Side-chain substitutions in a nanobody against a Cyanovirin-N domain-containing protein

Target, from Colletotrichum zoysiae: MKTSITKALVITLAATVKVAKACADYSQCRCTMADGSINATITTQACALYHKAAGLDGTSGFGLTPALDDDNVVWCVDGDVDDGKRHTYVDNCKMREFCTQAGATGNDSLCRVKVPQP

Starting nanobody: QVQLVESGGGSVQAGGSLRLSCAASGTTSRMPTMGWFRQAPGKEREGVAALDLFLGIGYYADSVKGRFTVSLDNAKNTVYLQMNSLKPEDTALYYCAAKGVIYSSGGGPTVKMYWGQGTQVTVSA

Modelled complex:
Amino acid sequence: MKTSITKALVITLAATVKVAKACADYSQCRCTMADGSINATITTQACALYHKAAGLDGTSGFGLTPALDDDNVVWCVDGDVDDGKRHTYVDNCKMREFCTQAGATGNDSLCRVKVPQP
Amino acid sequence: QVQLVESGGGSVQAGGSLRLSCAASGTTSRMPTMGWFRQAPGKEREGVAALDLFLGIGYYADSVKGRFTVSLDNAKNTVYLQMNSLKPEDTALYYCAAKGVIYSSGGGPTVKMYWGQGTQVTVSA
Repeated sequence: MKTSITKALVITLAATVKVAKACADYSQCRCTMADGSINATITTQACALYHKAAGLDGTSGFGLTPALDDDNVVWCVDGDVDDGKRHTYVDNCKMREFCTQAGATGNDSLCRVKVPQP
Repeated sequence: QVQLVESGGGSVQAGGSLRLSCAASGTTSRMPTMGWFRQAPGKEREGVAALDLFLGIGYYADSVKGRFTVSLDNAKNTVYLQMNSLKPEDTALYYCAAKGVIYSSGGGPTVKMYWGQGTQVTVSA
């Protein structure tokens, strides 16, 4: 007995499935917590992890650093490296991974100011 | 706008020490990073050290680790580079640099680099 997955079952399953956010570059990202709170320490730690993983130690120490916005919320922000010859952006998917490593309990990073694709 | 003024350069014999200073002035409430670059004659400018002003974490080029220390005096808004065990290959023009993040009303952040004019360090054999 192989009853094809009914139209209704397939439609219901497709209607409830959320597509994971595509990876893209942003000017700033922060970590999220499951309870909706903002945790400056976790975002700062995630940003430091990202900074190191991006190879920004020593010679490019100005990329991917924590900064406050106008509401005193901490974000990991983009920056120029190599005397302005390159610019380092925040990838939302990599930031999500570093947020998890830093102890974030939310499902994803929260990012803003998306960089246009080439 | 941010203005950066370096001082403390000079001549020293190998094995000696120098302390560079970089005083920042202007409206600078959003500078997450300050640090030092250097350029030796005939070479590309290279990063030496950077200080995350938010966490107080220093980052160093491999060639200077263990010899150089970057620090901040919050009261004077001044970043220092303590250079110990100096070698002739440390001879260069040293630049202070700062990363600024500017948030405008209704716009996204703007990242801007600010540069000092440089101070000469000469290490004789």

The site spans a helical region around target H51 and F62, strands carrying target Q28, T65 to D69, W75 and R112, and several acidic loop residues. At the start, binder T33, F37, A50, A97, K99 and M113 surround target F62.

All structures and binding outcomes here are computed, not measured. Numbering runs sequentially along each chain, without an antibody scheme. Residues belong to the binder unless marked as the target's. Each variant is built on and compared with the reference, the best design so far.

1. Q: What does R30->V + P32->L + G35->L do?

A: The modelled interface deteriorates sharply, and no reliable pose emerges. In CDR1, valine cannot replace R30's salt bridge to target D70 or its hydrogen bond to the target D69 backbone. The leucines may also crowd target A67 and F62, but these effects cannot be separated.

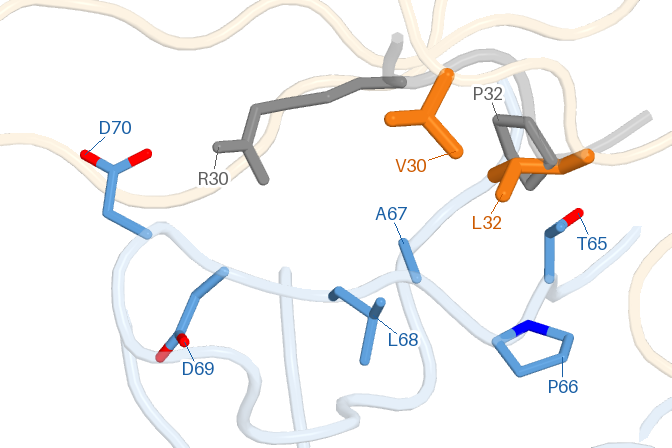
P32->L and R30->V near target A67, D69 and D70, with old side chains gray, new ones orange and target residues blue. In every panel, a dashed line is a polar contact in that particular model; some don't hold up in repeat predictions, and the text doesn't count them.

2. Q: How does A50->T + F54->H fare in CDR2?

A: The modelled interface deteriorates, leaving the pose uncertain. In the reference, A50 rests on target G61 and F62, and F54 on target T44, P66, L68 and V74. More polar side chains may suit these largely nonpolar surfaces less well.

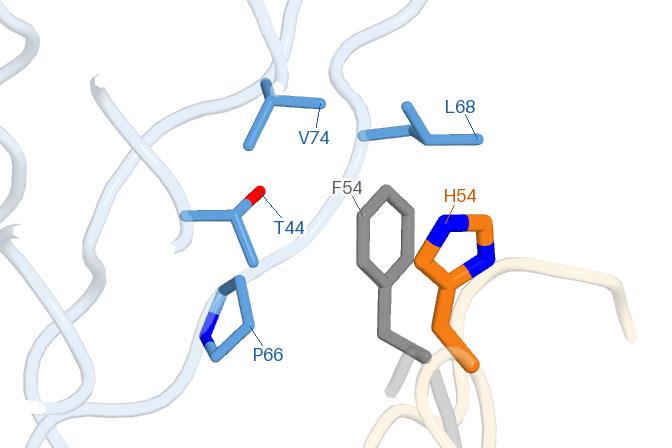
F54->H near target T44, P66, L68 and V74, with the variant laid onto the reference pose.

3. Q: What follows from V111->L alone?

A: This CDR3 substitution makes the modelled interface deteriorate. V111 lies against target D78, and the longer leucine may fit poorly there, though there is no dependable pose to confirm it.

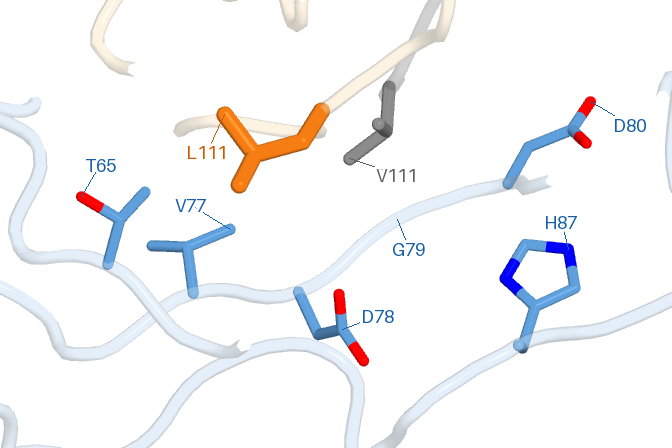
V111->L near target V77, D78 and G79.

4. Q: What about G108->L + P109->I, also in CDR3?

A: The modelled interface improves, and both substitutions enter the reference. G108 only grazes target V113, whereas L108 packs against target R112 and V113. P109 contacts target Q28 and V113; I109 reaches target D69, W75 and V77 and makes a backbone hydrogen bond to target Q28. The G107 backbone also bonds to target R112. Added nonpolar burial and hydrogen bonding plausibly outweigh the loss of R30's salt bridge.

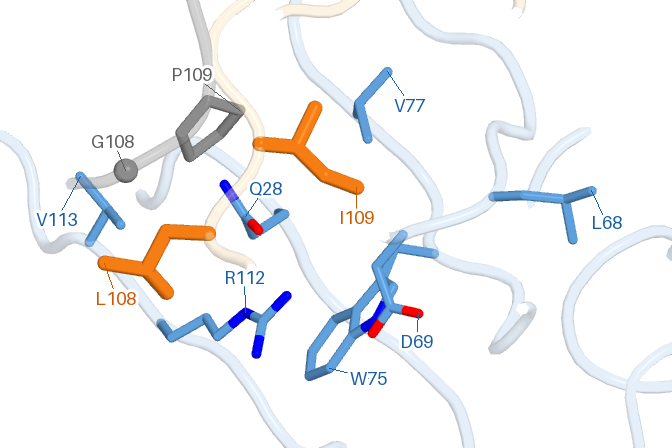
G108->L and P109->I near target Q28, W75, V77, R112 and V113.

5. Q: What is the effect of L55->V + Y103->R + L108->D?

A: The modelled interface deteriorates greatly, with no trustworthy pose. The reference sets L55 against target T44, Y103 against target D69 and D70, and L108 against target R112 and V113. The new charges look complementary to their neighbours, but may not repay the packing they replace.

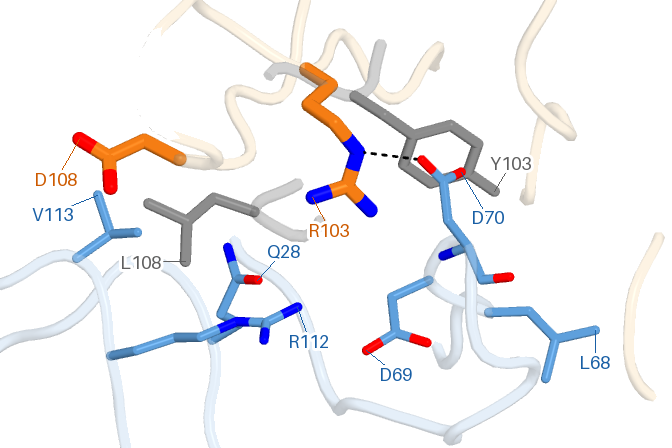
Y103->R and L108->D near target D69, D70, R112 and V113.

6. Q: How does D52->S + F54->W + Y59->S compare?

A: The modelled interface deteriorates. S52 loosens the contact with target P66, while W54 keeps target P66 but trades target T44, L68 and V74 for target A67. S59 meets only target L56, where tyrosine covers target H51, D57 and G61. Thinner CDR2 packing is a likely cause.

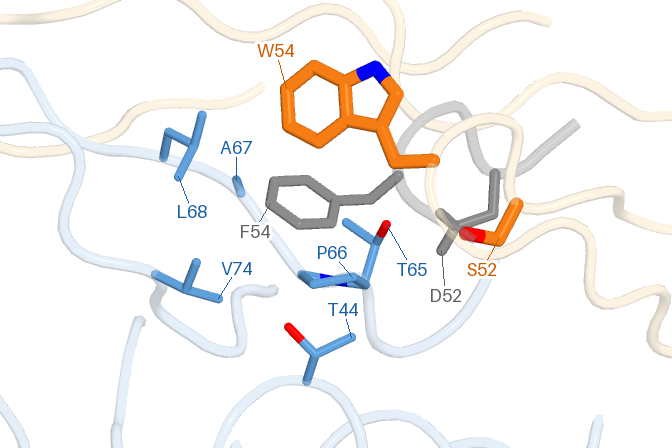
F54->W and D52->S near target T44, P66, A67 and L68.

7. Q: What does P32->V do by itself?

A: It improves the modelled interface and is carried forward. Both side chains sit on target A67, so the contacts do not explain the gain. Valine may let CDR1 adopt a shape that proline restricts.

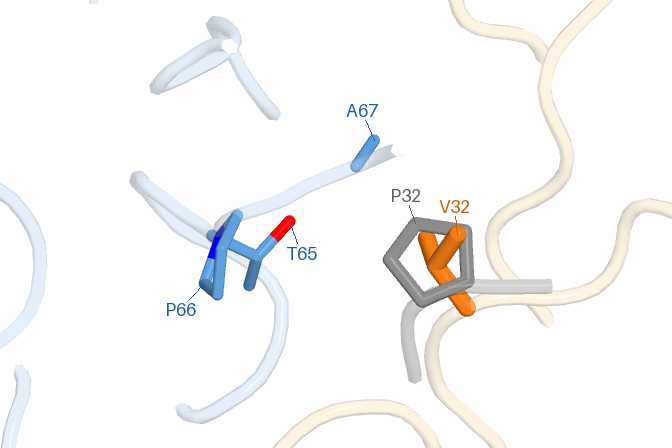
P32->V near target T65, P66 and A67.

8. Q: What comes of L108->Y + I109->M + M113->I?

A: The modelled interface deteriorates markedly. Y108 keeps target V113 but loses target R112. M109 retains isoleucine's partners and adds target A67 and L68, while I113 still meets target F62 and D80. Such modest contact changes leave the size of the setback unexplained.

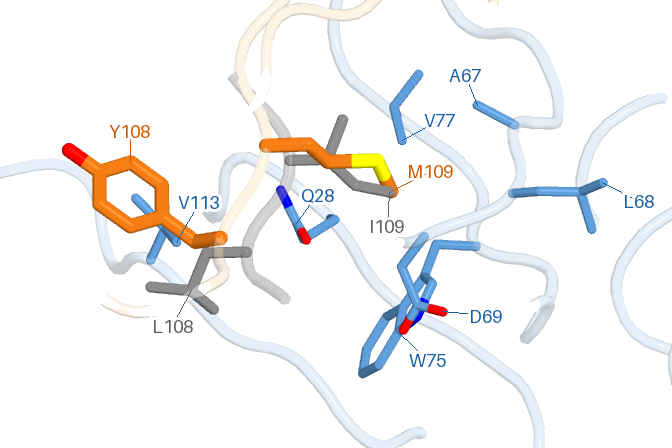
I109->M and L108->Y near target Q28, W75, V77 and V113.

9. Q: How does M34->Y + D52->P + Y103->I fare?

A: The modelled interface improves, and all three join the reference. The pose shifts: P52 packs against target H51, F54 leaves target L68 and gains target A48, and the framework G47 backbone bonds to target T59. I103 keeps only target D69 of tyrosine's partners, and R45 loses its salt bridge to target D83. Position 34 merely brushes target F62 before and after. Closer seating on the helical region may be the benefit, though no single substitution can be credited.

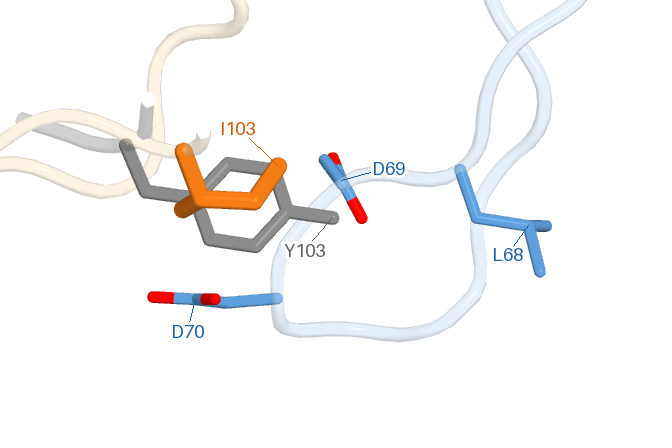
Y103->I near target L68, D69 and D70.

10. Q: What happens with T33->D in CDR1?

A: The modelled interface deteriorates severely. Aspartate still touches target F62, but G47 loses its bond to target T59, A50 leaves target G61, and L55 leaves target K52. Burying a carboxylate beside a phenyl ring is probably costly.

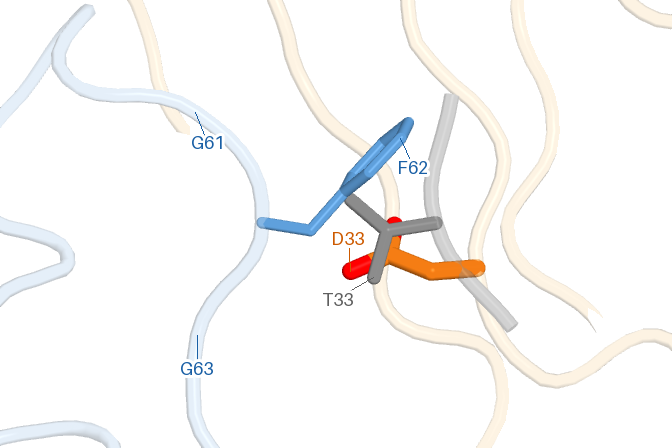
T33->D near target G61, F62 and G63.

11. Q: What about F54->Q + A98->V?

A: A large deterioration of the modelled interface follows. F54 spans target A48, H51, T65 and P66, of which glutamine keeps only the last. Position 98 in CDR3 hardly reaches target F62 either way. The lost ring is the more visible explanation, although V98 could disturb the loop's base.

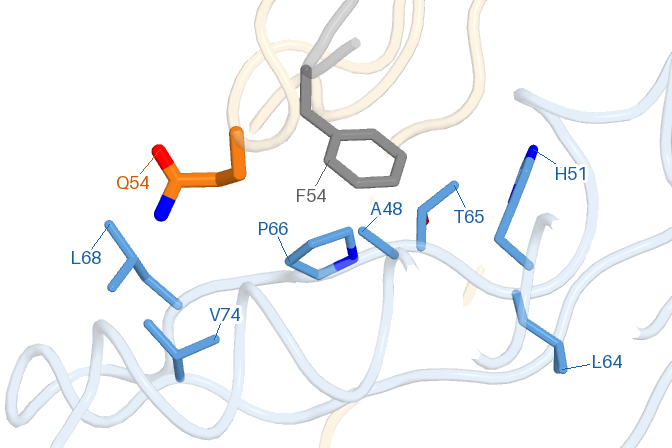
F54->Q near target A48, H51, T65 and P66.

12. Q: What does T33->A + P52->S change?

A: The modelled interface deteriorates steeply. A33 only skims target F62, and S52 gives up target H51 without finding a lasting partner. Salt bridges return from R30 to target D70 and from R45 to target D83, but apparently cannot make up for the lost packing.

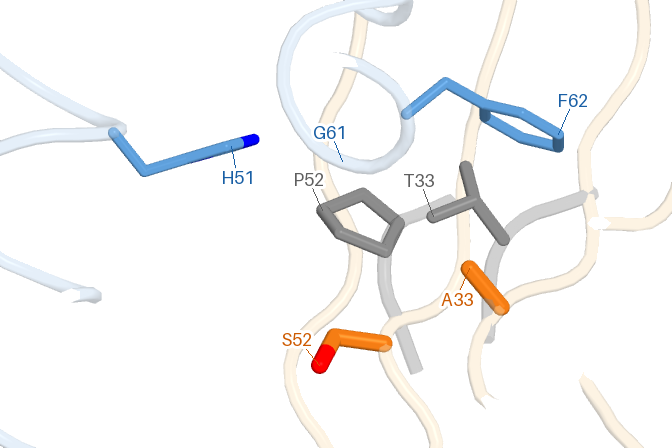
T33->A and P52->S near target H51, G61 and F62.

13. Q: How does L108->F compare?

A: The modelled interface is essentially unchanged, and the reference keeps leucine. Both residues lie against target R112 and V113, suggesting that this patch accepts an aliphatic chain or a nonpolar ring.

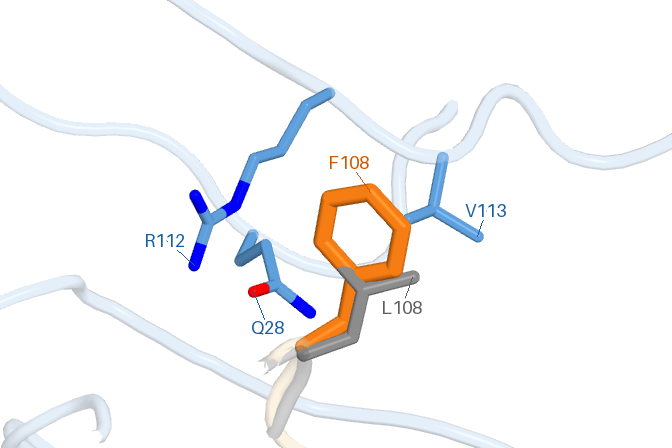
L108->F near target Q28, R112 and V113.

14. Q: What follows from T33->S + Y59->W + L108->I?

A: The modelled interface deteriorates greatly, and the pose moves. Y59 hydrogen-bonds to target H51 and lies along target G55 to D57, S60 and G61, whereas W59 contacts only target D57 and G58. S33 meets target G61 instead of target F62. I108 keeps leucine's partners, so the other two substitutions are likelier causes.

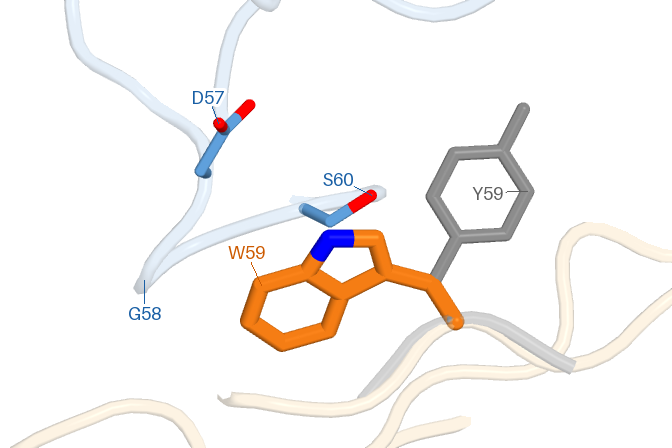
Y59->W near target D57, G58 and S60, with the old binder laid onto the new pose.

15. Q: What is the effect of F54->V + L108->S?

A: Together they make the modelled interface deteriorate sharply. In an altered pose, V54 holds only target P66, and S108 lets go of target R112 and V113. Shrinking both side chains probably removes useful burial from CDR2 and CDR3 at once.

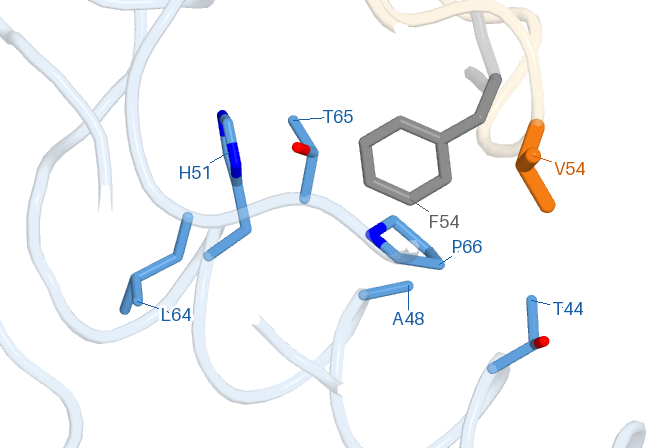
F54->V near target A48, H51, T65 and P66.

16. Q: How does V32->I + Y34->T + G107->Y fare?

A: The modelled interface deteriorates substantially. Position 32 moves from target T65 to target A67, position 34 stays marginal, and Y107 gains packing against target R112 and V113. The binder shifts, losing contacts of G47, P52 and F54 with the helical region, which may outweigh that gain.

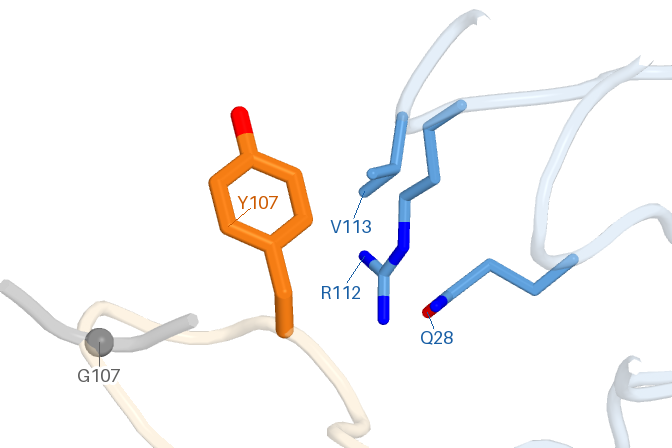
G107->Y near target Q28, R112 and V113, with the old binder laid onto the new pose.

17. Q: What comes of G35->D + Y59->H + G107->R?

A: The modelled interface deteriorates heavily, and the binder cannot be placed with confidence. Judging from the reference, D35 could put charge beside target F62, and H59 may not match tyrosine's reach around target H51. R107 would add bulk near target D69, D70 and R112.

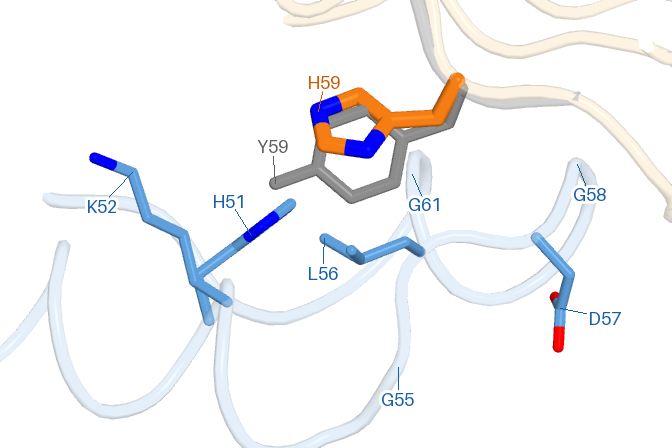
Y59->H near target H51, L56 and D57, with the variant laid onto the reference pose.

18. Q: What does F54->Y + V101->S do?

A: The modelled interface deteriorates by a wide margin. Y54 lies on target P66 to L68, away from target A48 and H51, and S101 in CDR3 nearly loses valine's contact with target A67. The hydrogen bonds from G47 to target T59 and Y59 to target H51 disappear. Either new hydroxyl may be unwelcome at a packing position.

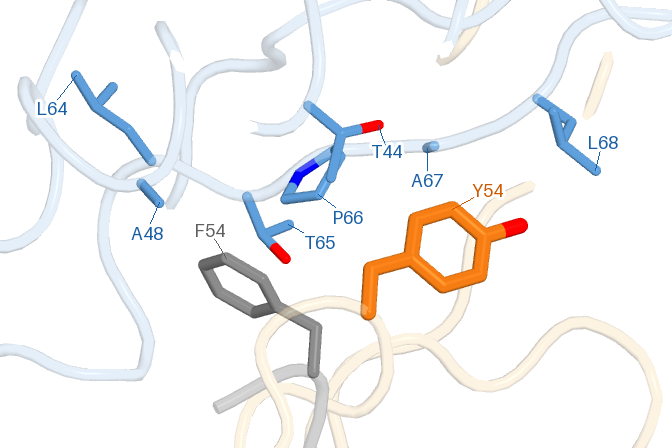
F54->Y near target A48, P66, A67 and L68.

The best design overall is variant 9, carrying P32->V + M34->Y + D52->P + Y103->I + G108->L + P109->I. Its interface is predicted with confidence and improves greatly on the starting model.

Final nanobody: QVQLVESGGGSVQAGGSLRLSCAASGTTSRMVTYGWFRQAPGKEREGVAALPLFLGIGYYADSVKGRFTVSLDNAKNTVYLQMNSLKPEDTALYYCAAKGVIISSGGLITVKMYWGQGTQVTVSA

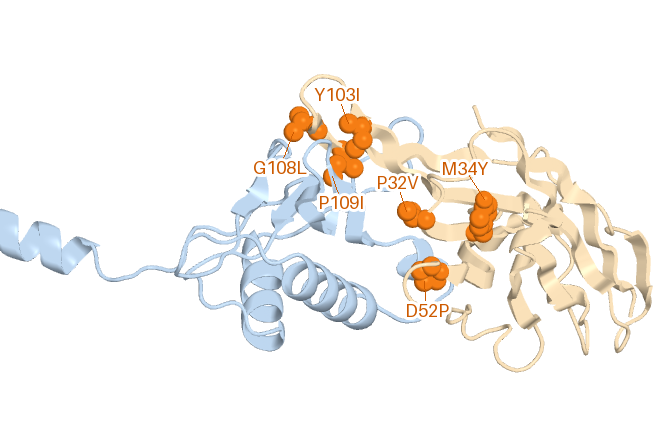
The final complex, with the target pale blue, the binder pale orange and side chains that differ from the start as orange spheres.

The predictions favor a binder that encloses target F62 with T33, F37, A50, A97 and M113, while K99 bonds to the nearby target backbone and pairs with target D78. On the helical region, they favor proline at 52, phenylalanine at 54 and tyrosine at 59, although these positions are only ever changed alongside others. On the strands, they favor valine over proline at 32, leucine or phenylalanine at 108, and isoleucine at 109 with its backbone bonded to target Q28. V101 and I103 add aliphatic contacts there.

The predictions argue against aspartate at 33 and, in the starting design, leucine at 111. Combined substitutions also caution against enlarging G35, replacing F54 or Y59, and putting polar residues at 108. Although the site is rich in acidic residues, close packing appears to matter more than the salt bridges from R30 and R45, both of which the best design does without.